A nanobody at the strand and helix of TatB

A glutamate on one strand of the target, the bacterial preprotein translocase subunit TatB, is the most distinctive residue of this site: the starting nanobody meets it with a pair of arginines. Nearby lies a helical surface bearing both hydrophobic and charged side chains. All structures here, and every gain or loss in binding, come from computation and have not been checked by experiment.

Target sequence: MVTIDARGLSCPIPVLKTKQAVKNKEKDLEIISDNNASMENILKYLRAEGYNFAVTEVEDDYIIKAKG

Starting nanobody: QVQLVESGGGLVQTGDSLRLSCAASGRTSSIAQLGWFRQAPGKERELVAAIYRRGGTTYYADFAKGRFTISRDNAKNMLYLRMSSLKPEDTAVYYCAAASEIYDWDDIEKYAYWGQGTQVTVSS

Computed backbone of the complex, before any changes:
């Protein structure tokens, strides 16, 4: 499992880091986002790549767990 | 634990509008995603529309786009479905559903909480 902490990163960096992990054939991902827009863009990408996901809200953060 | 109660169903004519309501109670702050599903006679239960509790992003099934609007009032713990231009094929039992995490919109097995349903019948 690969963990990507995308908090404090400007768009498009959170999605680009997620794309890099997918291109590296990582099947188990955890991505931490601190805002709705980044979280939604990451999910859009993961959905297009066929990953299953679950997002847990922890305080003001989103914890995205995905499996390819 | 979350309880969901639907209301607003009924018998209407083709072309009419109808608004469904869903009252949520219990641990409503634990809800992350809400949706409306429907089940017509002889068919499987299918997603109509869904919405995130935080951020308010919405999704609509193709048959609902342009005709139905999902909305929520988190302060009142209410979920709504406004249906317009109703057709006989919209006849179904409509269910309010909720999940404690964000999942794919139509992943029905991940919605842990369900209402009892409200019947909508659209006559030709």
């Amino acid at each position: 499992m690969v963990t990507i902490d995308a908090r404090g990163l400007s768009c498009p960096i959170p999605v680009l880091k997620t794309k890099q992990a997918v291109k590296n054939k990582e099947k188990d991902l955890e991505i931490i986002s601190d805002n709705n827009a980044s979280m939604e863009n990451i999910l859009k990408y993961l959905r297009a790549e066929g990953y299953n996901f679950a997002v847990t809200e922890v305080e003001d953060d989103y914890i995205i767990k995905a499996k390819g | 634990q979350v309880q969901l109660v639907e209301s607003g169903g009924g018998l209407v004519q083709t072309g009419d509008s109808l608004r469904l309501s869903c009252a949520a109670s219990g641990r409503t702050s634990s809800i992350a995603q809400l949706g409306w599903f429907r089940q017509a006679p002889g068919k499987e239960r299918e997603l109509v529309a869904a919405i995130y509790r935080r951020g308010g992003t919405t999704y609509y099934a193709d048959f609902a786009k342009g005709r139905f609007t999902i909305s929520r009032d988190n302060a009142k713990n209410m979920l709504y479905l406004r249906m317009s231009s109703l057709k006989p094929e919209d006849t179904a039992v409509y269910y309010c559903a909720a999940a404690s995490e964000i999942y794919d919109w139509d992943d029905i097995e991940k919605y842990a909480y369900w209402g009892q349903g409200t019947q909508v019948t659209v006559s030709s």

Residues are numbered sequentially along each chain, not by an antibody scheme. The glutamate is the target's Glu57, and the arginines are Arg53 and Arg54 of the binder's CDR2 loop. That loop also reaches the target's helical Met39 and Glu40, while CDR3 runs along target strand residues Phe53 to Thr56 and meets helical Arg47. Each step makes one change to the working design, the best so far, and is judged against it.

The first step, R53F, replaces a binder arginine that forms a salt bridge with the target's Glu57. According to the model, it likely diminishes binding greatly. No reliable bound arrangement emerges. A phenyl ring cannot pair with a carboxylate, which may account for the loss, and the starting design stays.

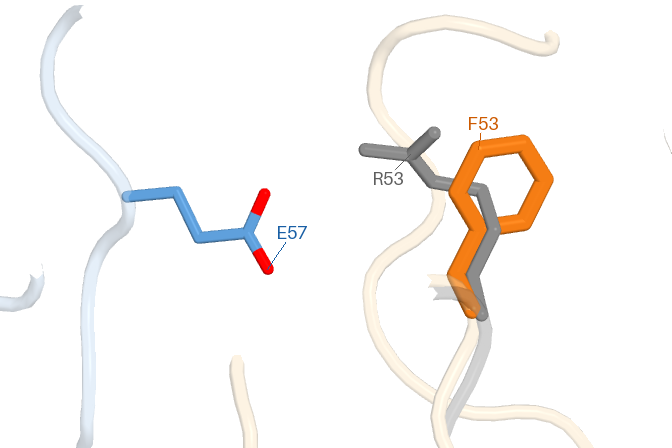
R53F beside target Glu57, with the old side chain gray, the new one orange and target residues blue, as in all the close-ups. These views use one predicted model apiece and draw its polar contacts as dashes; the discussion ignores those that don't recur across predictions.

Y103G removes the CDR3 tyrosine side chain that rests against the target's Ala54. The predicted verdict is a severely impaired binder. The model cannot place the variant with any certainty. Glycine both gives up the contact surface and frees the backbone, and either could unsettle the loop. Tyrosine is kept.

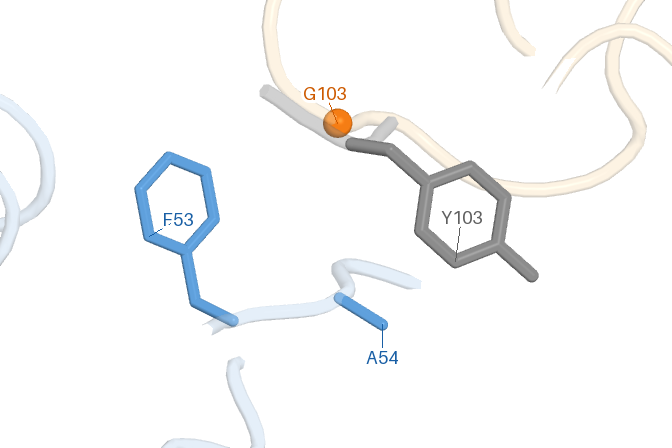
Y103G with target Phe53 and Ala54.

A32S alters a CDR1 alanine that only grazes the target's Glu57. In short, the prediction is better binding. The serine hydrogen-bonds to Glu57, and the binder's Glu101 gains contact with target Val55. A small hydroxyl seems to turn an idle approach into a useful polar interaction at little cost in space. Ser32 enters the working design.

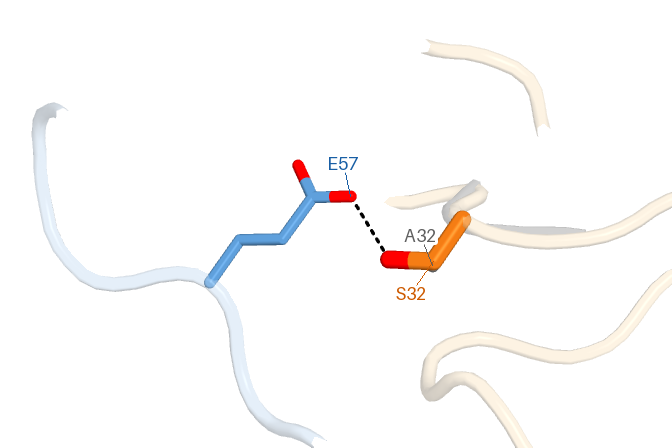
A32S with target Glu57.

D107E lengthens a CDR3 aspartate that has no lasting contact with the target. The change seems to do little or nothing to predicted binding. Glutamate finds no regular partner either, so the same charge on a longer arm probably goes unnoticed. Asp107 remains.

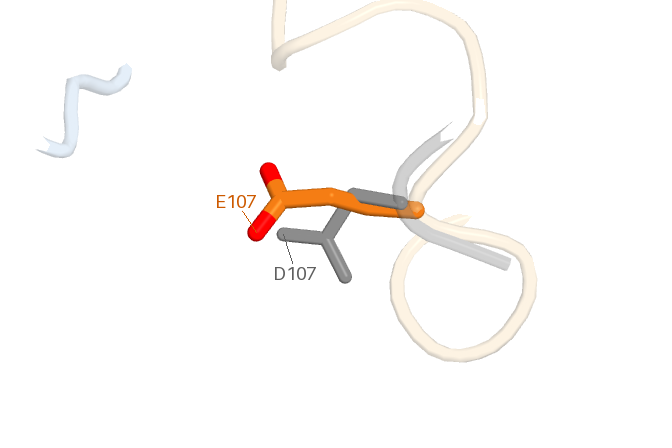
D107E, with no target residue near enough to be drawn.

R53Q puts a neutral amide in place of the binder arginine paired with target Glu57. Modelled engagement of the target wanes. Glutamine holds no persistent contact, which suggests that polarity alone cannot stand in for arginine's charge and reach. The change is dropped.

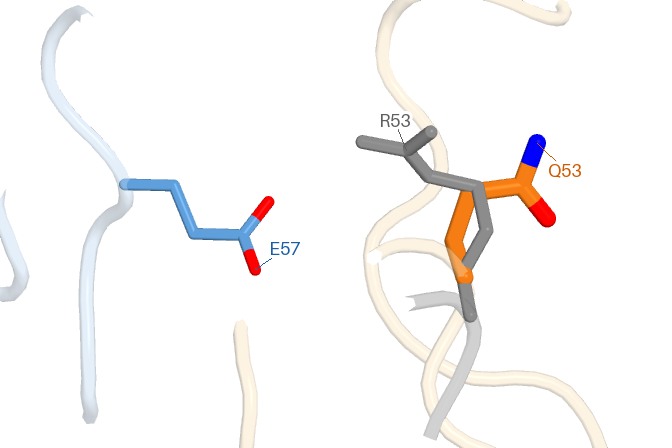
R53Q with target Glu57.

D104E extends the CDR3 aspartate that forms a salt bridge with the target's Arg47 and lies against its Phe53. From what the model says, this likely enhances binding. Glutamate preserves both interactions and also nestles against Arg47. The extra methylene probably lets the side chain lie along its partner while still presenting the charge. Glu104 joins Ser32 in the working design.

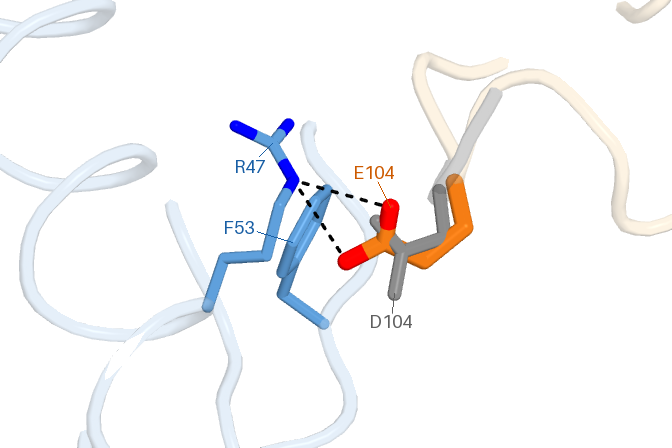
D104E with target Arg47 and Phe53.

Y103R exchanges the binder tyrosine on target Ala54 for a long, flexible cation. The computed verdict is an impaired binder. Arginine still touches Ala54, but the binder's Glu101 loses its contact with target Val55 and its hydrogen bond to Thr56. Position 103 thus appears to influence how the neighboring part of CDR3 sits. Tyrosine stays.

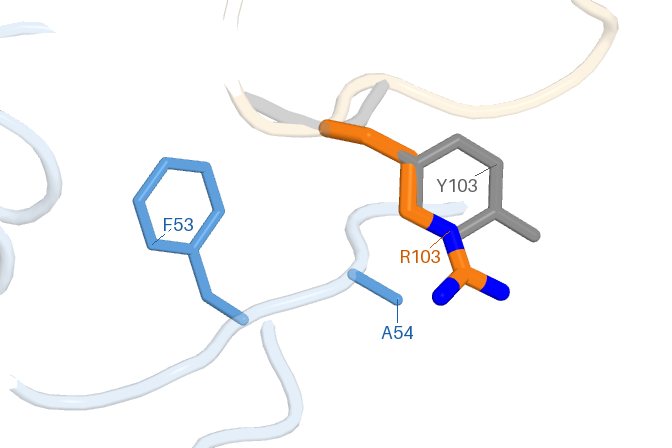
Y103R with target Phe53 and Ala54.

E104M takes the charge from the binder glutamate that pairs with target Arg47 and leans on both it and Phe53. The short version is that much worse binding is expected. No dependable complex is found. Methionine has similar length but no carboxylate, so the salt bridge is probably what makes the packing here worthwhile. Glu104 is retained.

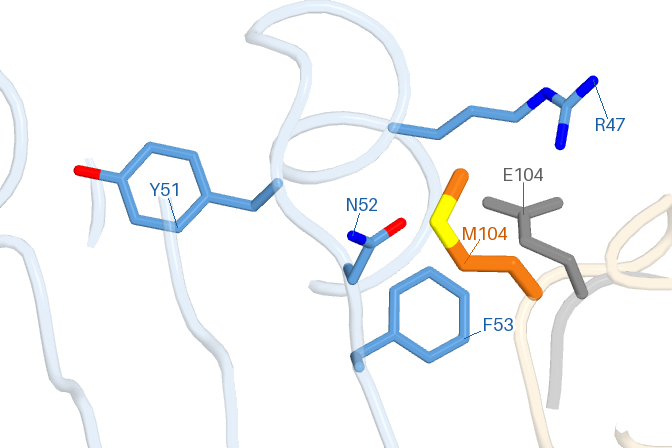
E104M with target Arg47, Tyr51, Asn52 and Phe53.

S32T adds a methyl group to the binder serine that hydrogen-bonds to target Glu57. The change seems to hurt predicted binding badly, and the model settles on no convincing placement. Since threonine still has a hydroxyl, its branch may crowd the site or turn that group away, though there is no reliable structure to show it. Serine stays.

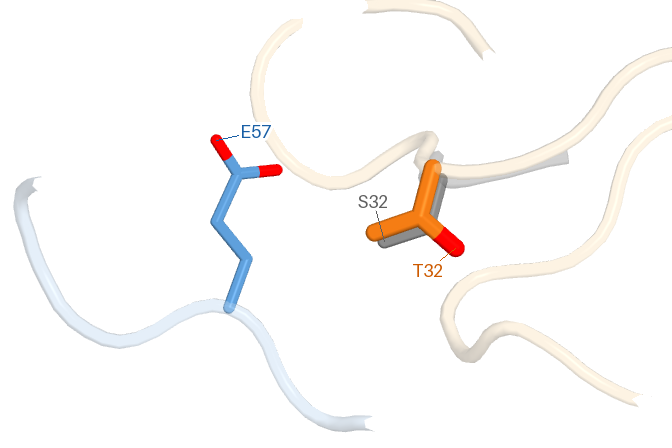
S32T with target Glu57.

R54V shortens the CDR2 arginine that forms a salt bridge with target Glu57 and lies against Tyr62. Predicted engagement falls sharply, and the bound arrangement becomes uncertain. Valine has neither the charge for the carboxylate nor, presumably, the reach for the ring, and this step cannot separate the two losses. Arg54 is kept.

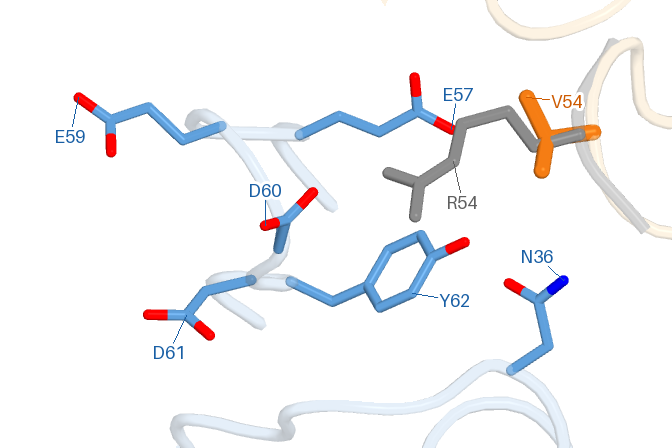
R54V with target Asn36, Glu57, Glu59, Asp60, Asp61 and Tyr62.

I102P alters the CDR3 isoleucine that meets target Val55 through both close packing and a hydrogen bond between backbones. By the model's account, it likely weakens binding a great deal. No trustworthy complex results. Proline lacks an amide hydrogen and restricts the backbone, so it may disrupt pairing with the strand as well as losing isoleucine's fit. The change is discarded.

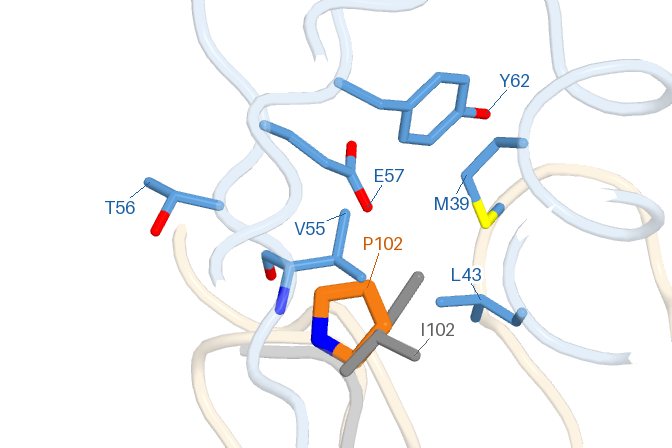
I102P, laid onto the earlier design's pose, with target Met39, Leu43, Val55, Thr56, Glu57 and Tyr62.

Y103F removes just the hydroxyl from the binder tyrosine that rests on target Ala54. The predicted verdict is a greatly impaired binder. Phenylalanine leaves Ala54 and only brushes target Phe53, while the binder's Thr57 and Glu101 lose their packing against target Glu40 and Val55, respectively. The hydroxyl has no identified partner on the target, so the contacts do not explain why removing it costs so much. Tyr103 remains.

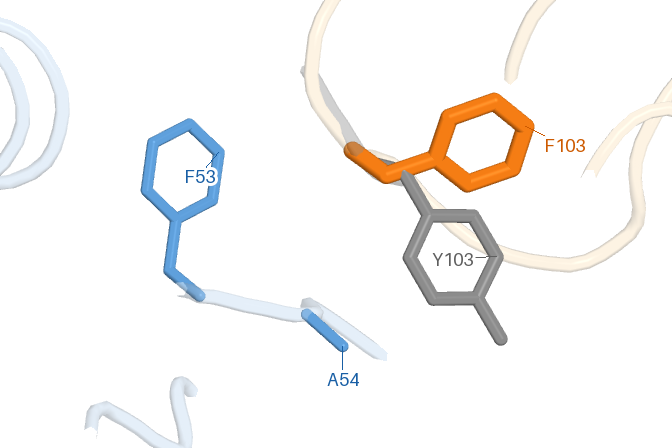
Y103F with target Phe53 and Ala54.

R53Y offers a phenol in place of the binder arginine that pairs with target Glu57. In brief, binding is predicted to be worse. Tyrosine makes no sustained contact, and the binder's Arg54 gains a backbone hydrogen bond with target Asn36 but leaves Tyr62. Like phenylalanine and glutamine, tyrosine is neutral, so lost charge is a plausible common cause. Arginine stays.

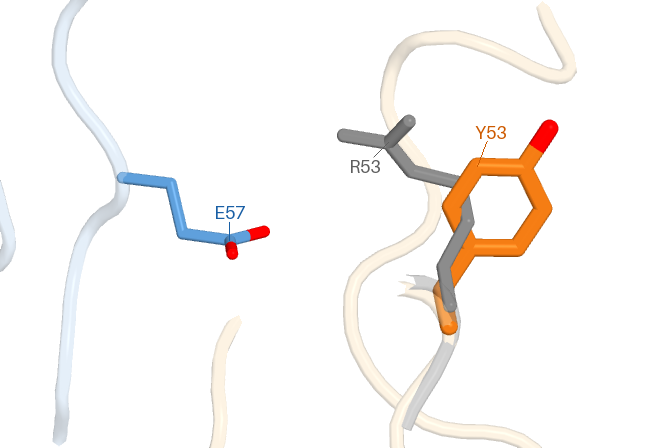
R53Y with target Glu57.

I102A trims the binder isoleucine that sits against target Val55 and hydrogen-bonds to its backbone. The change seems to do serious harm to predicted binding, leaving no well-defined complex. Alanine can still make backbone hydrogen bonds, so this result suggests that hydrophobic bulk matters in its own right. Ile102 is retained.

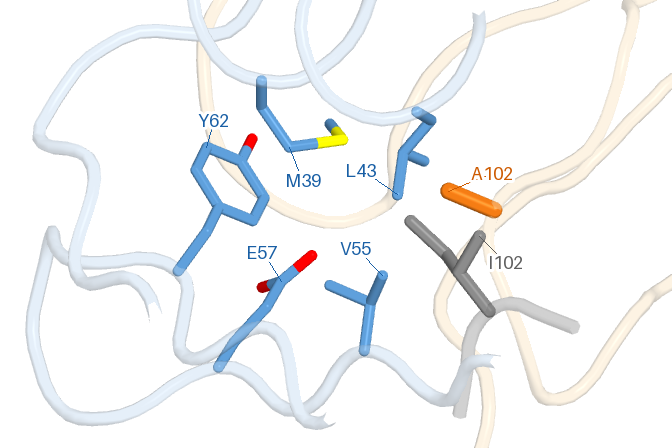
I102A with target Met39, Leu43, Val55, Glu57 and Tyr62.

Y103W enlarges the binder ring that lies on target Ala54. Computed engagement of the target drops steeply. Tryptophan keeps that contact, but the binder's Glu101 loses touch with target Val55. With smaller, larger and charged replacements all faring worse, tyrosine's particular shape and polar tip may be what seats the loop, although the contacts leave the size of the penalty unexplained. Tyrosine is kept.

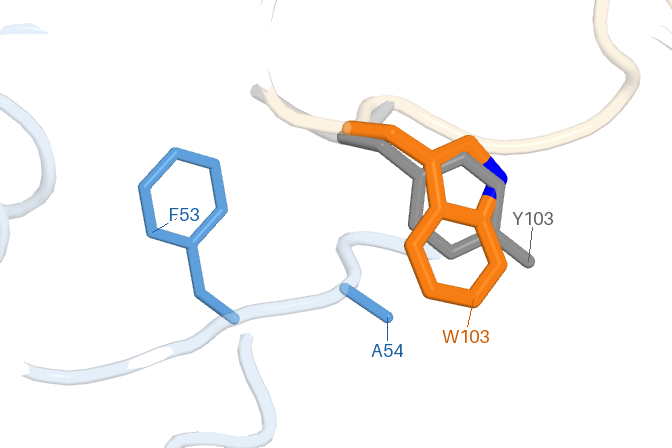
Y103W with target Phe53 and Ala54.

Y52R replaces the CDR2 tyrosine that lies across the target's helical Met39 and Glu40. From what the model says, it likely enhances binding substantially. Arginine stays against Glu40 and adds a salt bridge to it. That pairing apparently outweighs the lost Met39 contact, the nearness of the target's positive Arg47, and the disappearance of the salt bridge between binder Arg53 and target Glu57. Arg52 enters the working design.

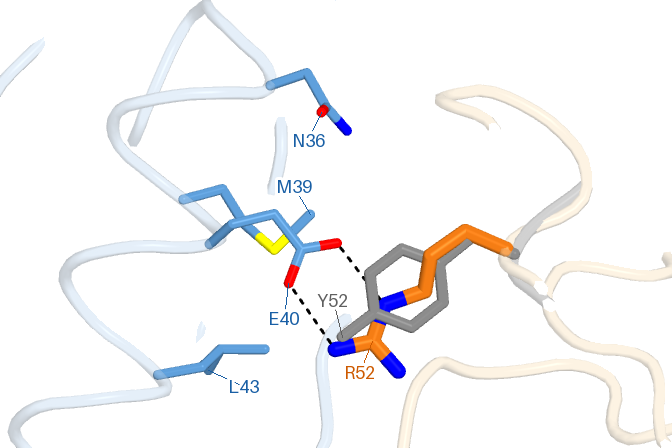
Y52R with target Asn36, Met39, Glu40 and Leu43.

T57R changes the CDR2 threonine that hydrogen-bonds to target Glu40 and fits against it. The modelled verdict is an impaired binder. Arginine touches Glu40 but forms neither that hydrogen bond nor a salt bridge, although the binder's Arg54 gains a backbone hydrogen bond with target Asn36. With binder Arg52 already serving Glu40, a short hydroxyl probably suits this position better than another cation. Thr57 stays.

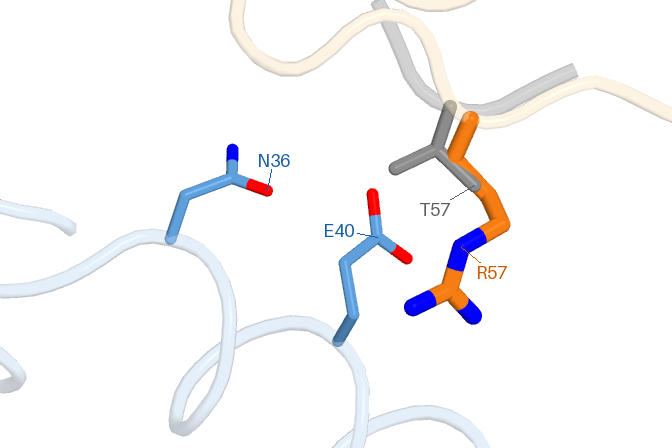
T57R with target Asn36 and Glu40.

The best design overall carries A32S, Y52R and D104E. It is predicted to bind far better than the starting nanobody, and its interface is modelled with confidence.

Final nanobody: QVQLVESGGGLVQTGDSLRLSCAASGRTSSISQLGWFRQAPGKERELVAAIRRRGGTTYYADFAKGRFTISRDNAKNMLYLRMSSLKPEDTAVYYCAAASEIYEWDDIEKYAYWGQGTQVTVSS

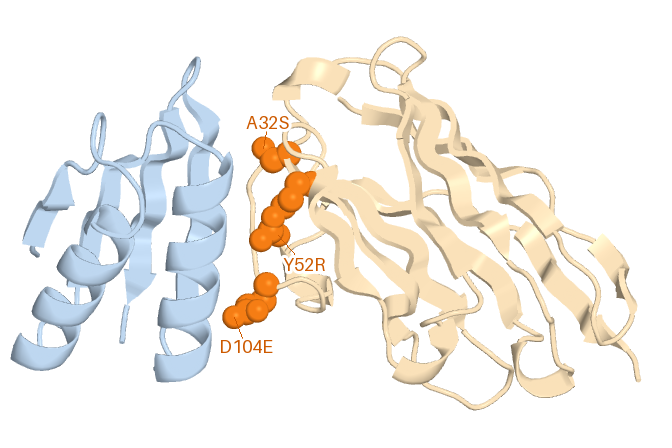
The whole final complex, with the target pale blue, the binder pale orange and the side chains that differ from the start as orange spheres.

Against this target, the predictions favor well-placed complementary charges around a hydrophobic strand contact. Target Glu40 is best met by the binder's Arg52 and the hydroxyl of its Thr57, and target Arg47 by an acid at binder position 104, with glutamate preferred to aspartate. Target Glu57 takes a small, unbranched hydrogen-bond donor, Ser32, together with Arg54, which in the final model also reaches target Tyr62 and the backbone of Glu59. Arginine is favored at binder position 53 too, but its replacements were all tested before Y52R displaced its salt bridge.

Along the strand, the predictions favor a bulky aliphatic residue at binder position 102, where isoleucine pairs with the backbone of target Val55 and touches both Val55 and Met39. Beside it, binder Tyr103 covers target Ala54, and binder Glu101 hydrogen-bonds to target Thr56. They argue against neutral replacements for the charge partners, threonine at binder position 32, alanine or proline at 102, and even close aromatic relatives of tyrosine at 103. They also argue against adding arginine at binder position 57 merely because an acid is near: a charge seems to pay only where it can form a pair.